Designing a minibinder against bacterial ribosomal protein uL6

Let's begin with the surface that the binder covers: a few β-strands and the loops around them on uL6, a protein of the large ribosomal subunit in bacteria. It is a chemically mixed patch, where small and branched hydrophobic side chains sit among polar and acidic ones.

Here is the target: MSRVGKMPISIPSGVDLKIAESGIEVKGPKGVLTLATHPAIAVSVDNNTVSVNPVDDSRIARQQHGLRRTLLANAVTGVTKGFEKTLEVIGVGYKVNVQGNTVVLNVGFSHPVNFALPAGILAKAEGNKVTISGCDKQAVGEVASQIRRVRPPEPYKGKGIKYTDETIRRKAGKSGGKK

And here is the starting minibinder, 63 residues long: DRERRFFIRLRLELPDGHTVEFFAVVPGKDAERVIRRVLRMFRERYGRRERVYVRIEIRLRRQ

Here is the predicted structure of the unmutated complex.
Amino acid sequence: MSRVGKMPISIPSGVDLKIAESGIEVKGPKGVLTLATHPAIAVSVDNNTVSVNPVDDSRIARQQHGLRRTLLANAVTGVTKGFEKTLEVIGVGYKVNVQGNTVVLNVGFSHPVNFALPAGILAKAEGNKVTISGCDKQAVGEVASQIRRVRPPEPYKGKGIKYTDETIRRKAGKSGGKK
Amino acid sequence: DRERRFFIRLRLELPDGHTVEFFAVVPGKDAERVIRRVLRMFRERYGRRERVYVRIEIRLRRQ
Repeated sequence: MSRVGKMPISIPSGVDLKIAESGIEVKGPKGVLTLATHPAIAVSVDNNTVSVNPVDDSRIARQQHGLRRTLLANAVTGVTKGFEKTLEVIGVGYKVNVQGNTVVLNVGFSHPVNFALPAGILAKAEGNKVTISGCDKQAVGEVASQIRRVRPPEPYKGKGIKYTDETIRRKAGKSGGKK
Repeated sequence: DRERRFFIRLRLELPDGHTVEFFAVVPGKDAERVIRRVLRMFRERYGRRERVYVRIEIRLRRQ
């Protein structure tokens, strides 16, 4: 098969691509994303297929080809299916709630921590869990990471904010007797 | 950025009315090489067609 068509991205129904000098706009049912261009790559559109191609055989062009293809594929997925990350708040008295576009964390400080969600990112709290969702995979991951950093899991009792699929390394005994 | 970049758009129209568009934003020194590479990729993918119309647009990119 042709190397030029080796990894084309199918454009699903409901997704619209606009390629301009300012960037690539990817519009779908769940939102709109704009991707930056790079001088080492070219973008081709053929009916319902988009391809990312290196402009030459340089190492930079090969590196950017893989990265830019992944970003474009993620954008198509994001505006159709979306991305999610779920965090879990662990500890006696620790709570999470969502009020509008703000995640409210009660995680051992003298006051609640209010985390304002950026545009395009939604949150839903259920019990001790909060799910961050949106079209932009990187933004969802970044927001989830920022929330986790408000109170990372401590190594003794595991109290804090963790990803639901995260394994927390714990040490025997917290406080004075072990240190 | 010290080096000016150019927006390059190639629109290829095949005899059956099918169109393919390519675009790139590259430094001016690379413009000819990129156009040649895109045209080579088109020939390899679509074969040699005697009646192919190509529109090439080159503009200085504003940032």

Every structure and effect we discuss is a computer prediction, untested by experiment. A script chooses the mutations, and each variant is built on and compared with the best design so far, which I'll call the baseline. Mutations are always in the binder. At the outset, the prediction cannot place the binder reliably on uL6.

1. We start with F7D, in the binder's first strand, and it is predicted to impair binding. An aromatic ring gives way to a short, charged side chain that generally suits strands poorly. That may be the cost, but neither design has a dependable placement, so we have no contacts to consult. We keep F7.

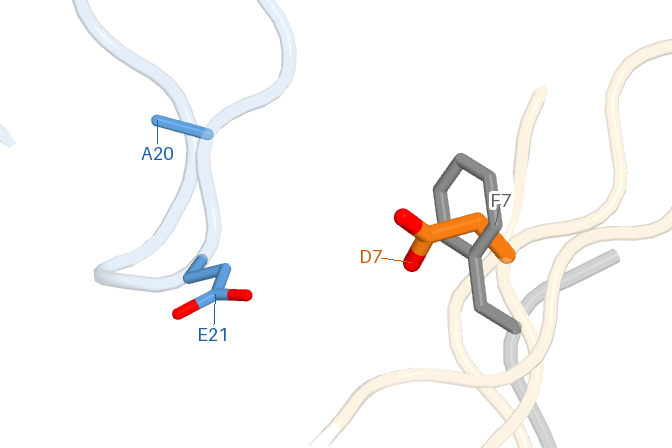
F7D with target A20 and E21, showing the old side chain in gray, the new one in orange and target residues in blue. Here and below, any dashes link polar atoms that lie close in one sampled model; the discussion ignores those that don't recur across predictions.

2. Next come R5Y, in a loop, and V25E, in the second strand. This variant is predicted to bind worse. One mutation removes a positive charge and the other puts a negative charge on a hydrophobic position. With the binder's placement still uncertain, we cannot say which matters, and both are dropped.

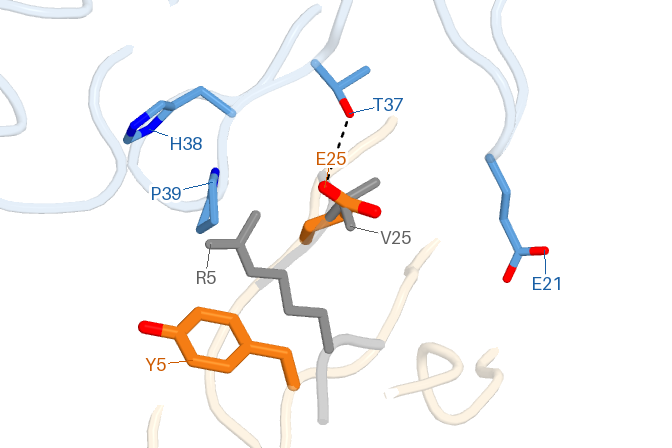
V25E and R5Y with target E21, T37, H38 and P39.

3. What about F23D, in the second strand? The prediction is for worse binding. Again aspartate replaces phenylalanine, plausibly costing hydrophobic surface or strand stability, although there is no trustworthy complex in which to check. F23 stays.

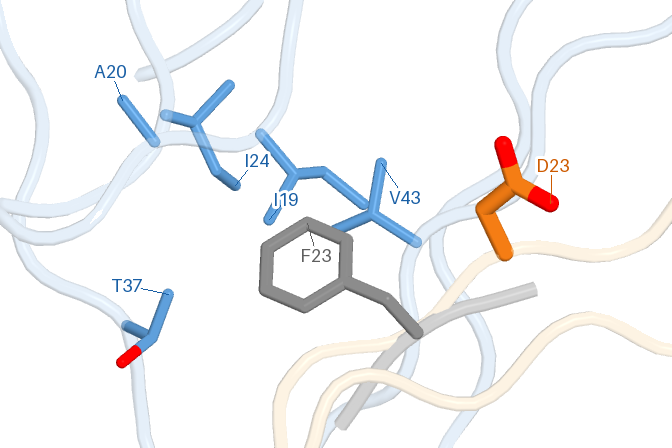
F23D with target I19, A20, I24, T37 and V43.

4. T19V in the second strand, together with R33H and R37N in the helix, is predicted to impair binding. The strand loses a hydroxyl and the helix loses two long, positive side chains. The binder still has no settled position, so contacts offer no explanation, and the baseline stands.

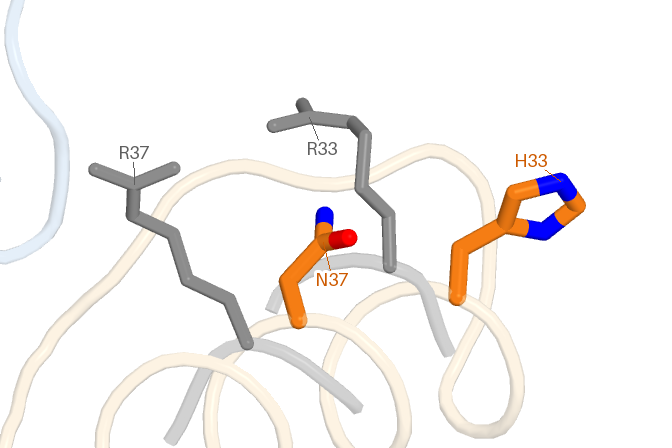
R37N and R33H, with the old binder laid onto the new pose and no target residue near enough to draw.

5. Now we combine E21R in the second strand with V34Q and Y46F in the helix, and predicted binding gets worse. A charge is reversed, a hydrophobic position turns polar and a ring loses its hydroxyl. Their effects cannot be separated, and the docking remains unclear. We stay with the starting design.

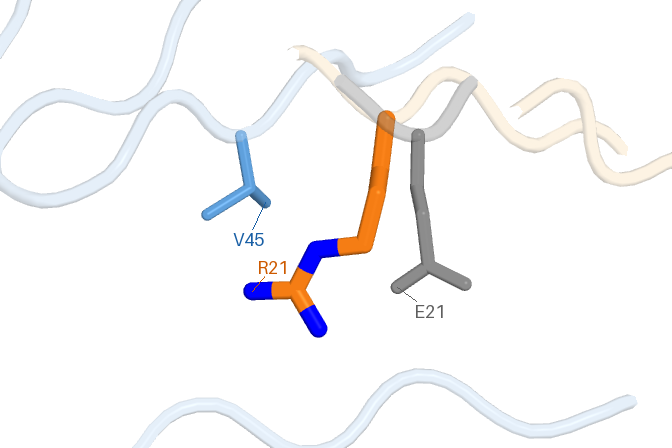
The binder's E21R with target V45.

6. T19V on its own is predicted to improve binding. Valine keeps threonine's branched shape but has a methyl in place of the hydroxyl. We now get a credible complex, in which V19 only grazes target V45, D46 and N47. Such light contact explains little, so the benefit may lie in steadying the binder's strand. It also suggests that R33H, R37N or both pulled variant 4 down. T19V enters the baseline.

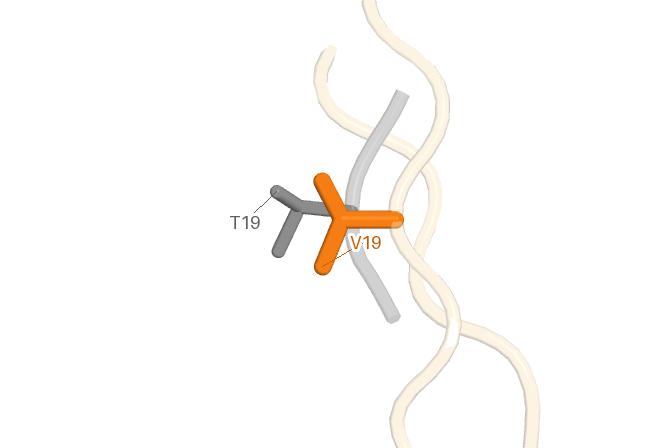
T19V, with no target residue close enough to be shown.

7. With H18R in the second strand and V38I and L39I in the helix, the design is predicted to bind better. Binder H18 has a hydrogen bond to target D46, whereas R18 only brushes that residue. I38 just reaches target A42, where valine had no consistent contact, and position 39 has none before or after. Arginine near an aspartate is reasonable chemistry, but these contacts don't account for the gain. All three mutations go forward, with the credit unassigned.

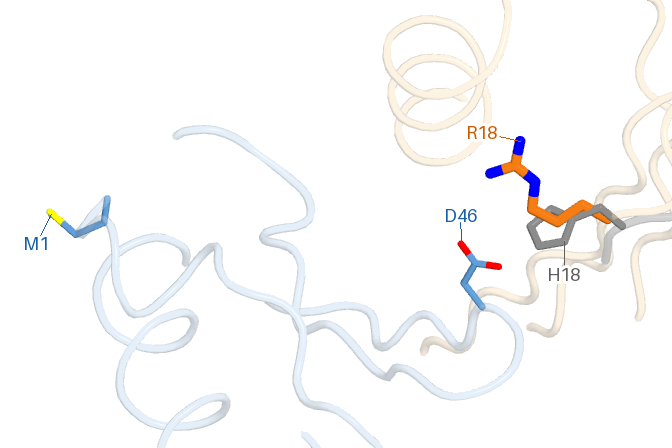
H18R with target M1 and D46.

8. D30R, in the helix, is predicted to impair binding. Neither side chain holds a contact with the target, yet nearby the salt bridge between binder R33 and target D56 disappears. Position 30 is about one helical turn from R33, so perhaps the aspartate helps orient that arginine while another positive charge displaces it. A residue can apparently matter through its neighbors. We retain D30.

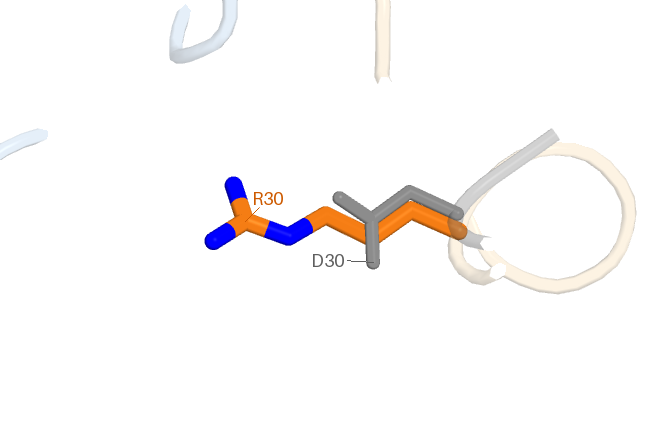
D30R, with no target residue within drawing distance.

9. Three helix mutations, R37K, R45L and Y46F, give a variant predicted to bind far worse. Binder R37 lies against target V55 and D56 and forms a salt bridge with D57, while lysine keeps only the V55 contact. Binder F46 lacks the hydroxyl with which tyrosine hydrogen-bonds to target D46. L45 gains a contact with target V4, where R45 had no regular partner. The lost polar interactions are plausible causes, though none is tested alone. Notice that keeping the charge at position 37 does not guarantee keeping its salt bridge. The baseline is unchanged.

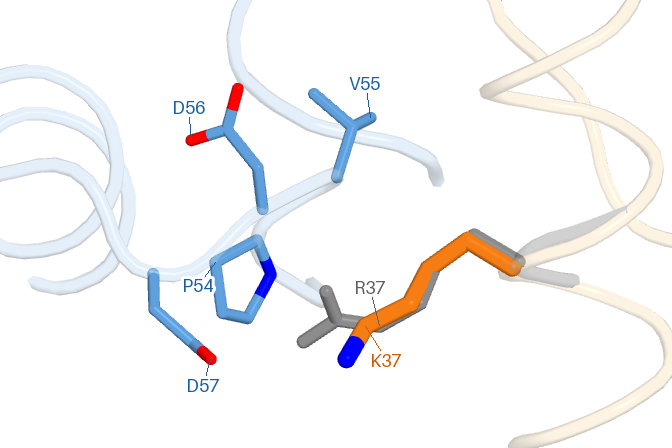
R37K with target P54, V55, D56 and D57.

10. Staying in the helix, M41I is predicted to improve binding. Both methionine and isoleucine rest against target N53, and the new contact appears elsewhere, as binder Y46 settles against target D46. My reading is that the shorter, less flexible side chain may let the helix sit more snugly. We carry I41 forward.

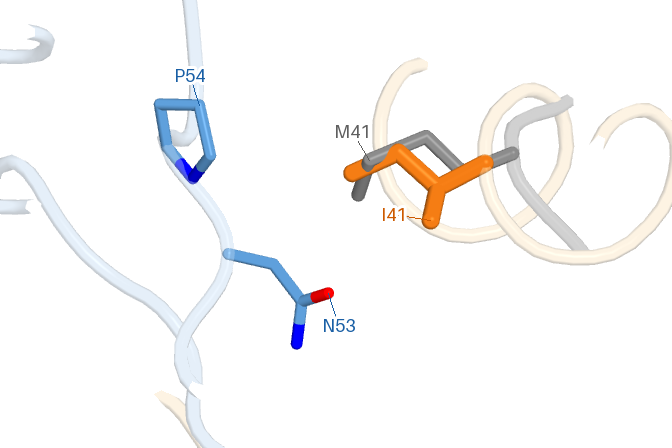
M41I with target N53 and P54.

11. Now take E21R, F23Y and V25P, all in the second strand. Binding is predicted to be much worse. The mutated positions keep their contacts: binder residues 21 and 23 still make backbone hydrogen bonds with target V45 and V43, the ring at 23 still meets target I19, and residue 25 still meets target T37. What goes is the contact between binder V26 and target P39. Proline is a suspect, because it restricts the backbone and could shift its neighbor, but it comes with two other changes. We keep none of them.

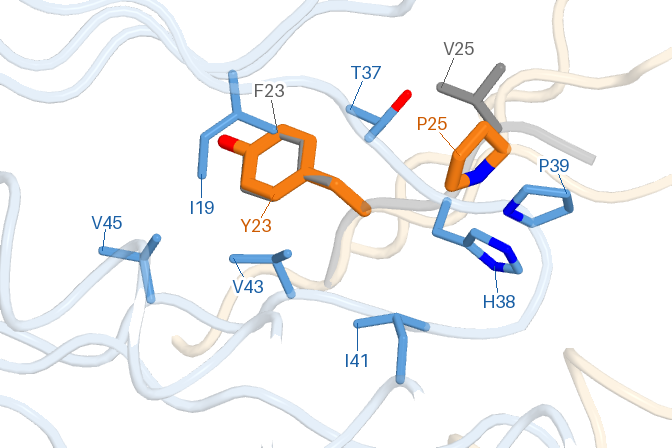
F23Y and V25P with target I19, T37, H38, P39, I41, V43 and V45.

12. Pairing V25P with the loop mutation R49E is predicted to impair binding severely. Valine's close fit against target T37 becomes a set of glancing contacts with T37, H38, P39 and I41, and binder V26 again loses target P39. Position 49 has no lasting target contact in either form. Two variants now share the proline, the lost contact and a large setback, which strengthens the case that proline distorts this end of the strand. Both mutations are discarded.

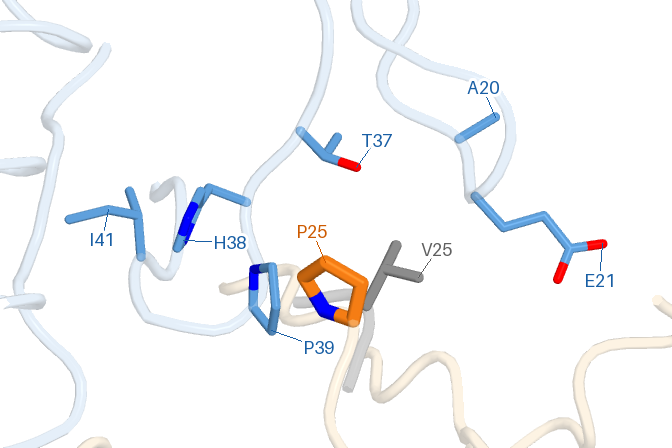
V25P with target A20, E21, T37, H38, P39 and I41.

13. A24T, one position earlier in that strand, is predicted to bind far worse than the baseline. Like alanine, threonine sits against target A42, and it even adds a hydrogen bond to the backbone of target I41. But binder R5 loses target P39, and binder V25 loses target T37. The likely explanation is that the bulkier side chain levers this region away from the target loop, costing more than the new bond returns. Alanine stays.

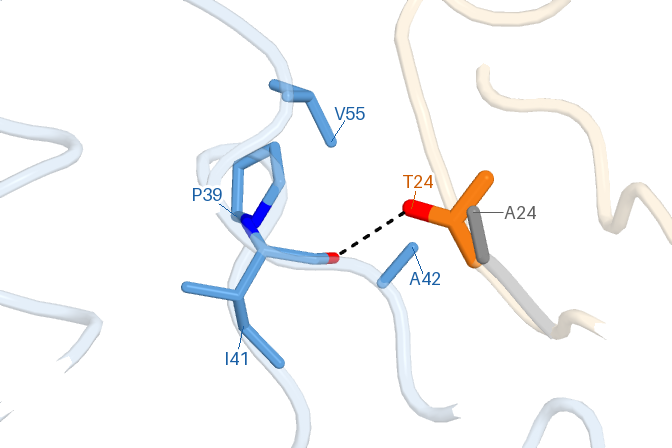
A24T with target P39, I41, A42 and V55.

14. For Y46H in the helix and R61Q in the loop near the C-terminus, the prediction is better binding. Histidine gives up tyrosine's hydrogen bond and close contact with target D46, and binder I41 loses target N53. Meanwhile Q61 lies against target E21 and hydrogen-bonds to its backbone, where arginine had only skimmed it, and binder R62 joins in on the same glutamate. The gains there may outweigh the helix's losses, although neither mutation is isolated. The tyrosine's hydrogen bond, also lost in variant 9, seems dispensable here. Both mutations join the baseline.

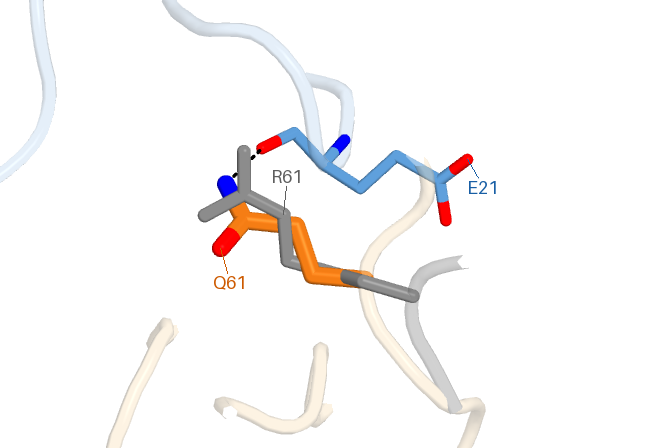
R61Q with target E21.

15. Trimming the second strand's valine with V25A is predicted to impair binding. Valine nestles against target T37, whereas alanine makes only faint contact with T37, H38 and P39. Binder R62 also loses target E21. This suggests that the position needs some hydrophobic bulk on a strand-friendly residue, which would fit the glutamate and proline variants too. We keep V25.

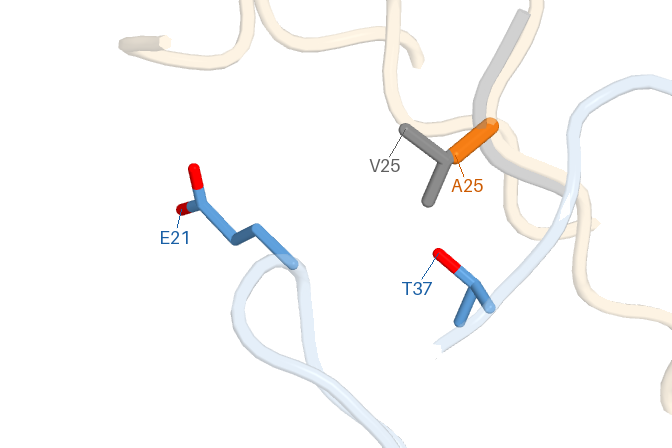
V25A with target E21 and T37.

16. F7I in the first strand, with R62K in the terminal loop, makes a variant predicted to bind worse. Phenylalanine spans target A20 and E21, but isoleucine reaches only E21. At position 62, arginine lies against that same target glutamate, while lysine scarcely meets it. Both substitutions look conservative, yet each gives up contact, and either could be responsible. Neither is kept.

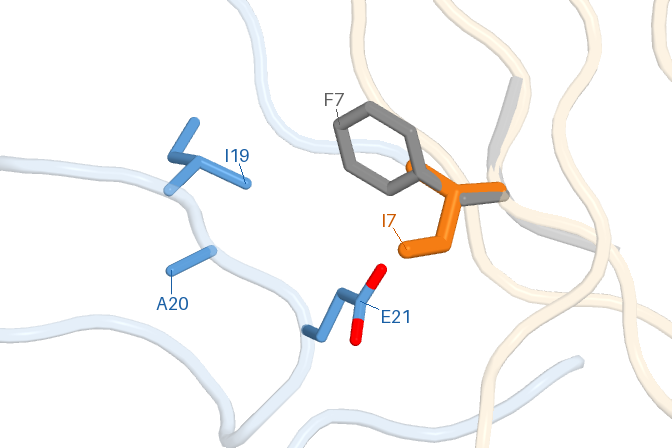
F7I with target I19, A20 and E21.

The best design overall is therefore variant 14, carrying H18R, T19V, V38I, L39I, M41I, Y46H and R61Q. It is predicted to bind far better than the starting design, and its interface is modelled with confidence.

Here is its sequence: DRERRFFIRLRLELPDGRVVEFFAVVPGKDAERVIRRIIRIFRERHGRRERVYVRIEIRLQRQ

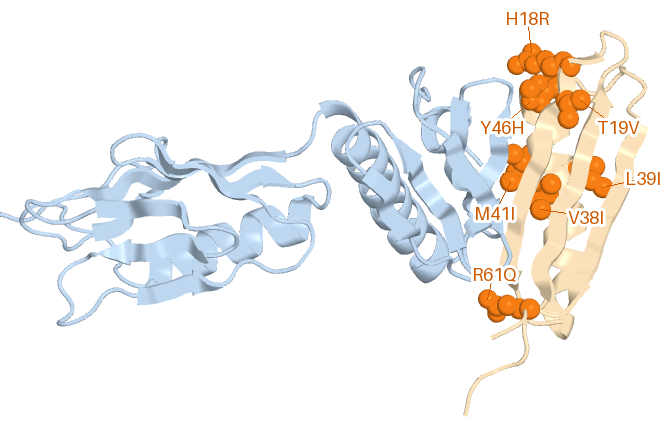
The whole final complex, with the target in pale blue, the binder in pale orange and side chains that differ from the start as orange spheres.

So what does this target want from a binder? The predictions favor a strand that pairs with one of its own, through backbone hydrogen bonds from binder E21 and F23 to target V45 and V43. Along that strand they favor mostly hydrophobic side chains: valine over threonine at 19, an aromatic ring at 23 against target I19, a small alanine at 24 against target A42, and valine at 25 against target T37. Binder V20, F22 and V26 add contacts with target D46, S44 and P39, though no variant changes them, and in the final model binder R18 forms a salt bridge with target D46.

Around that strand, the predictions favor arginines facing the acidic residues. From the binder's helix, R33 and R37 form salt bridges with target D56 and D57, while V34 and I38 cover target V55 and A42, and R45 hydrogen-bonds to target N53. Target E21 gathers a second cluster: the ring of binder F7, a salt bridge from R59, a hydrogen bond from Q61 and contact from R62. Binder R5 also rests on target P39.

What the predictions disfavor is threonine's extra bulk at binder position 24, alanine and probably proline at 25, aspartate in place of the rings at 7 and 23, and arginine at 30. Lysine for arginine at 37 or 62 is also suspect, though seen only in combinations. Above all, they favor keeping the paired strand and its neighboring contacts intact, even when a mutation offers a new hydrogen bond in exchange.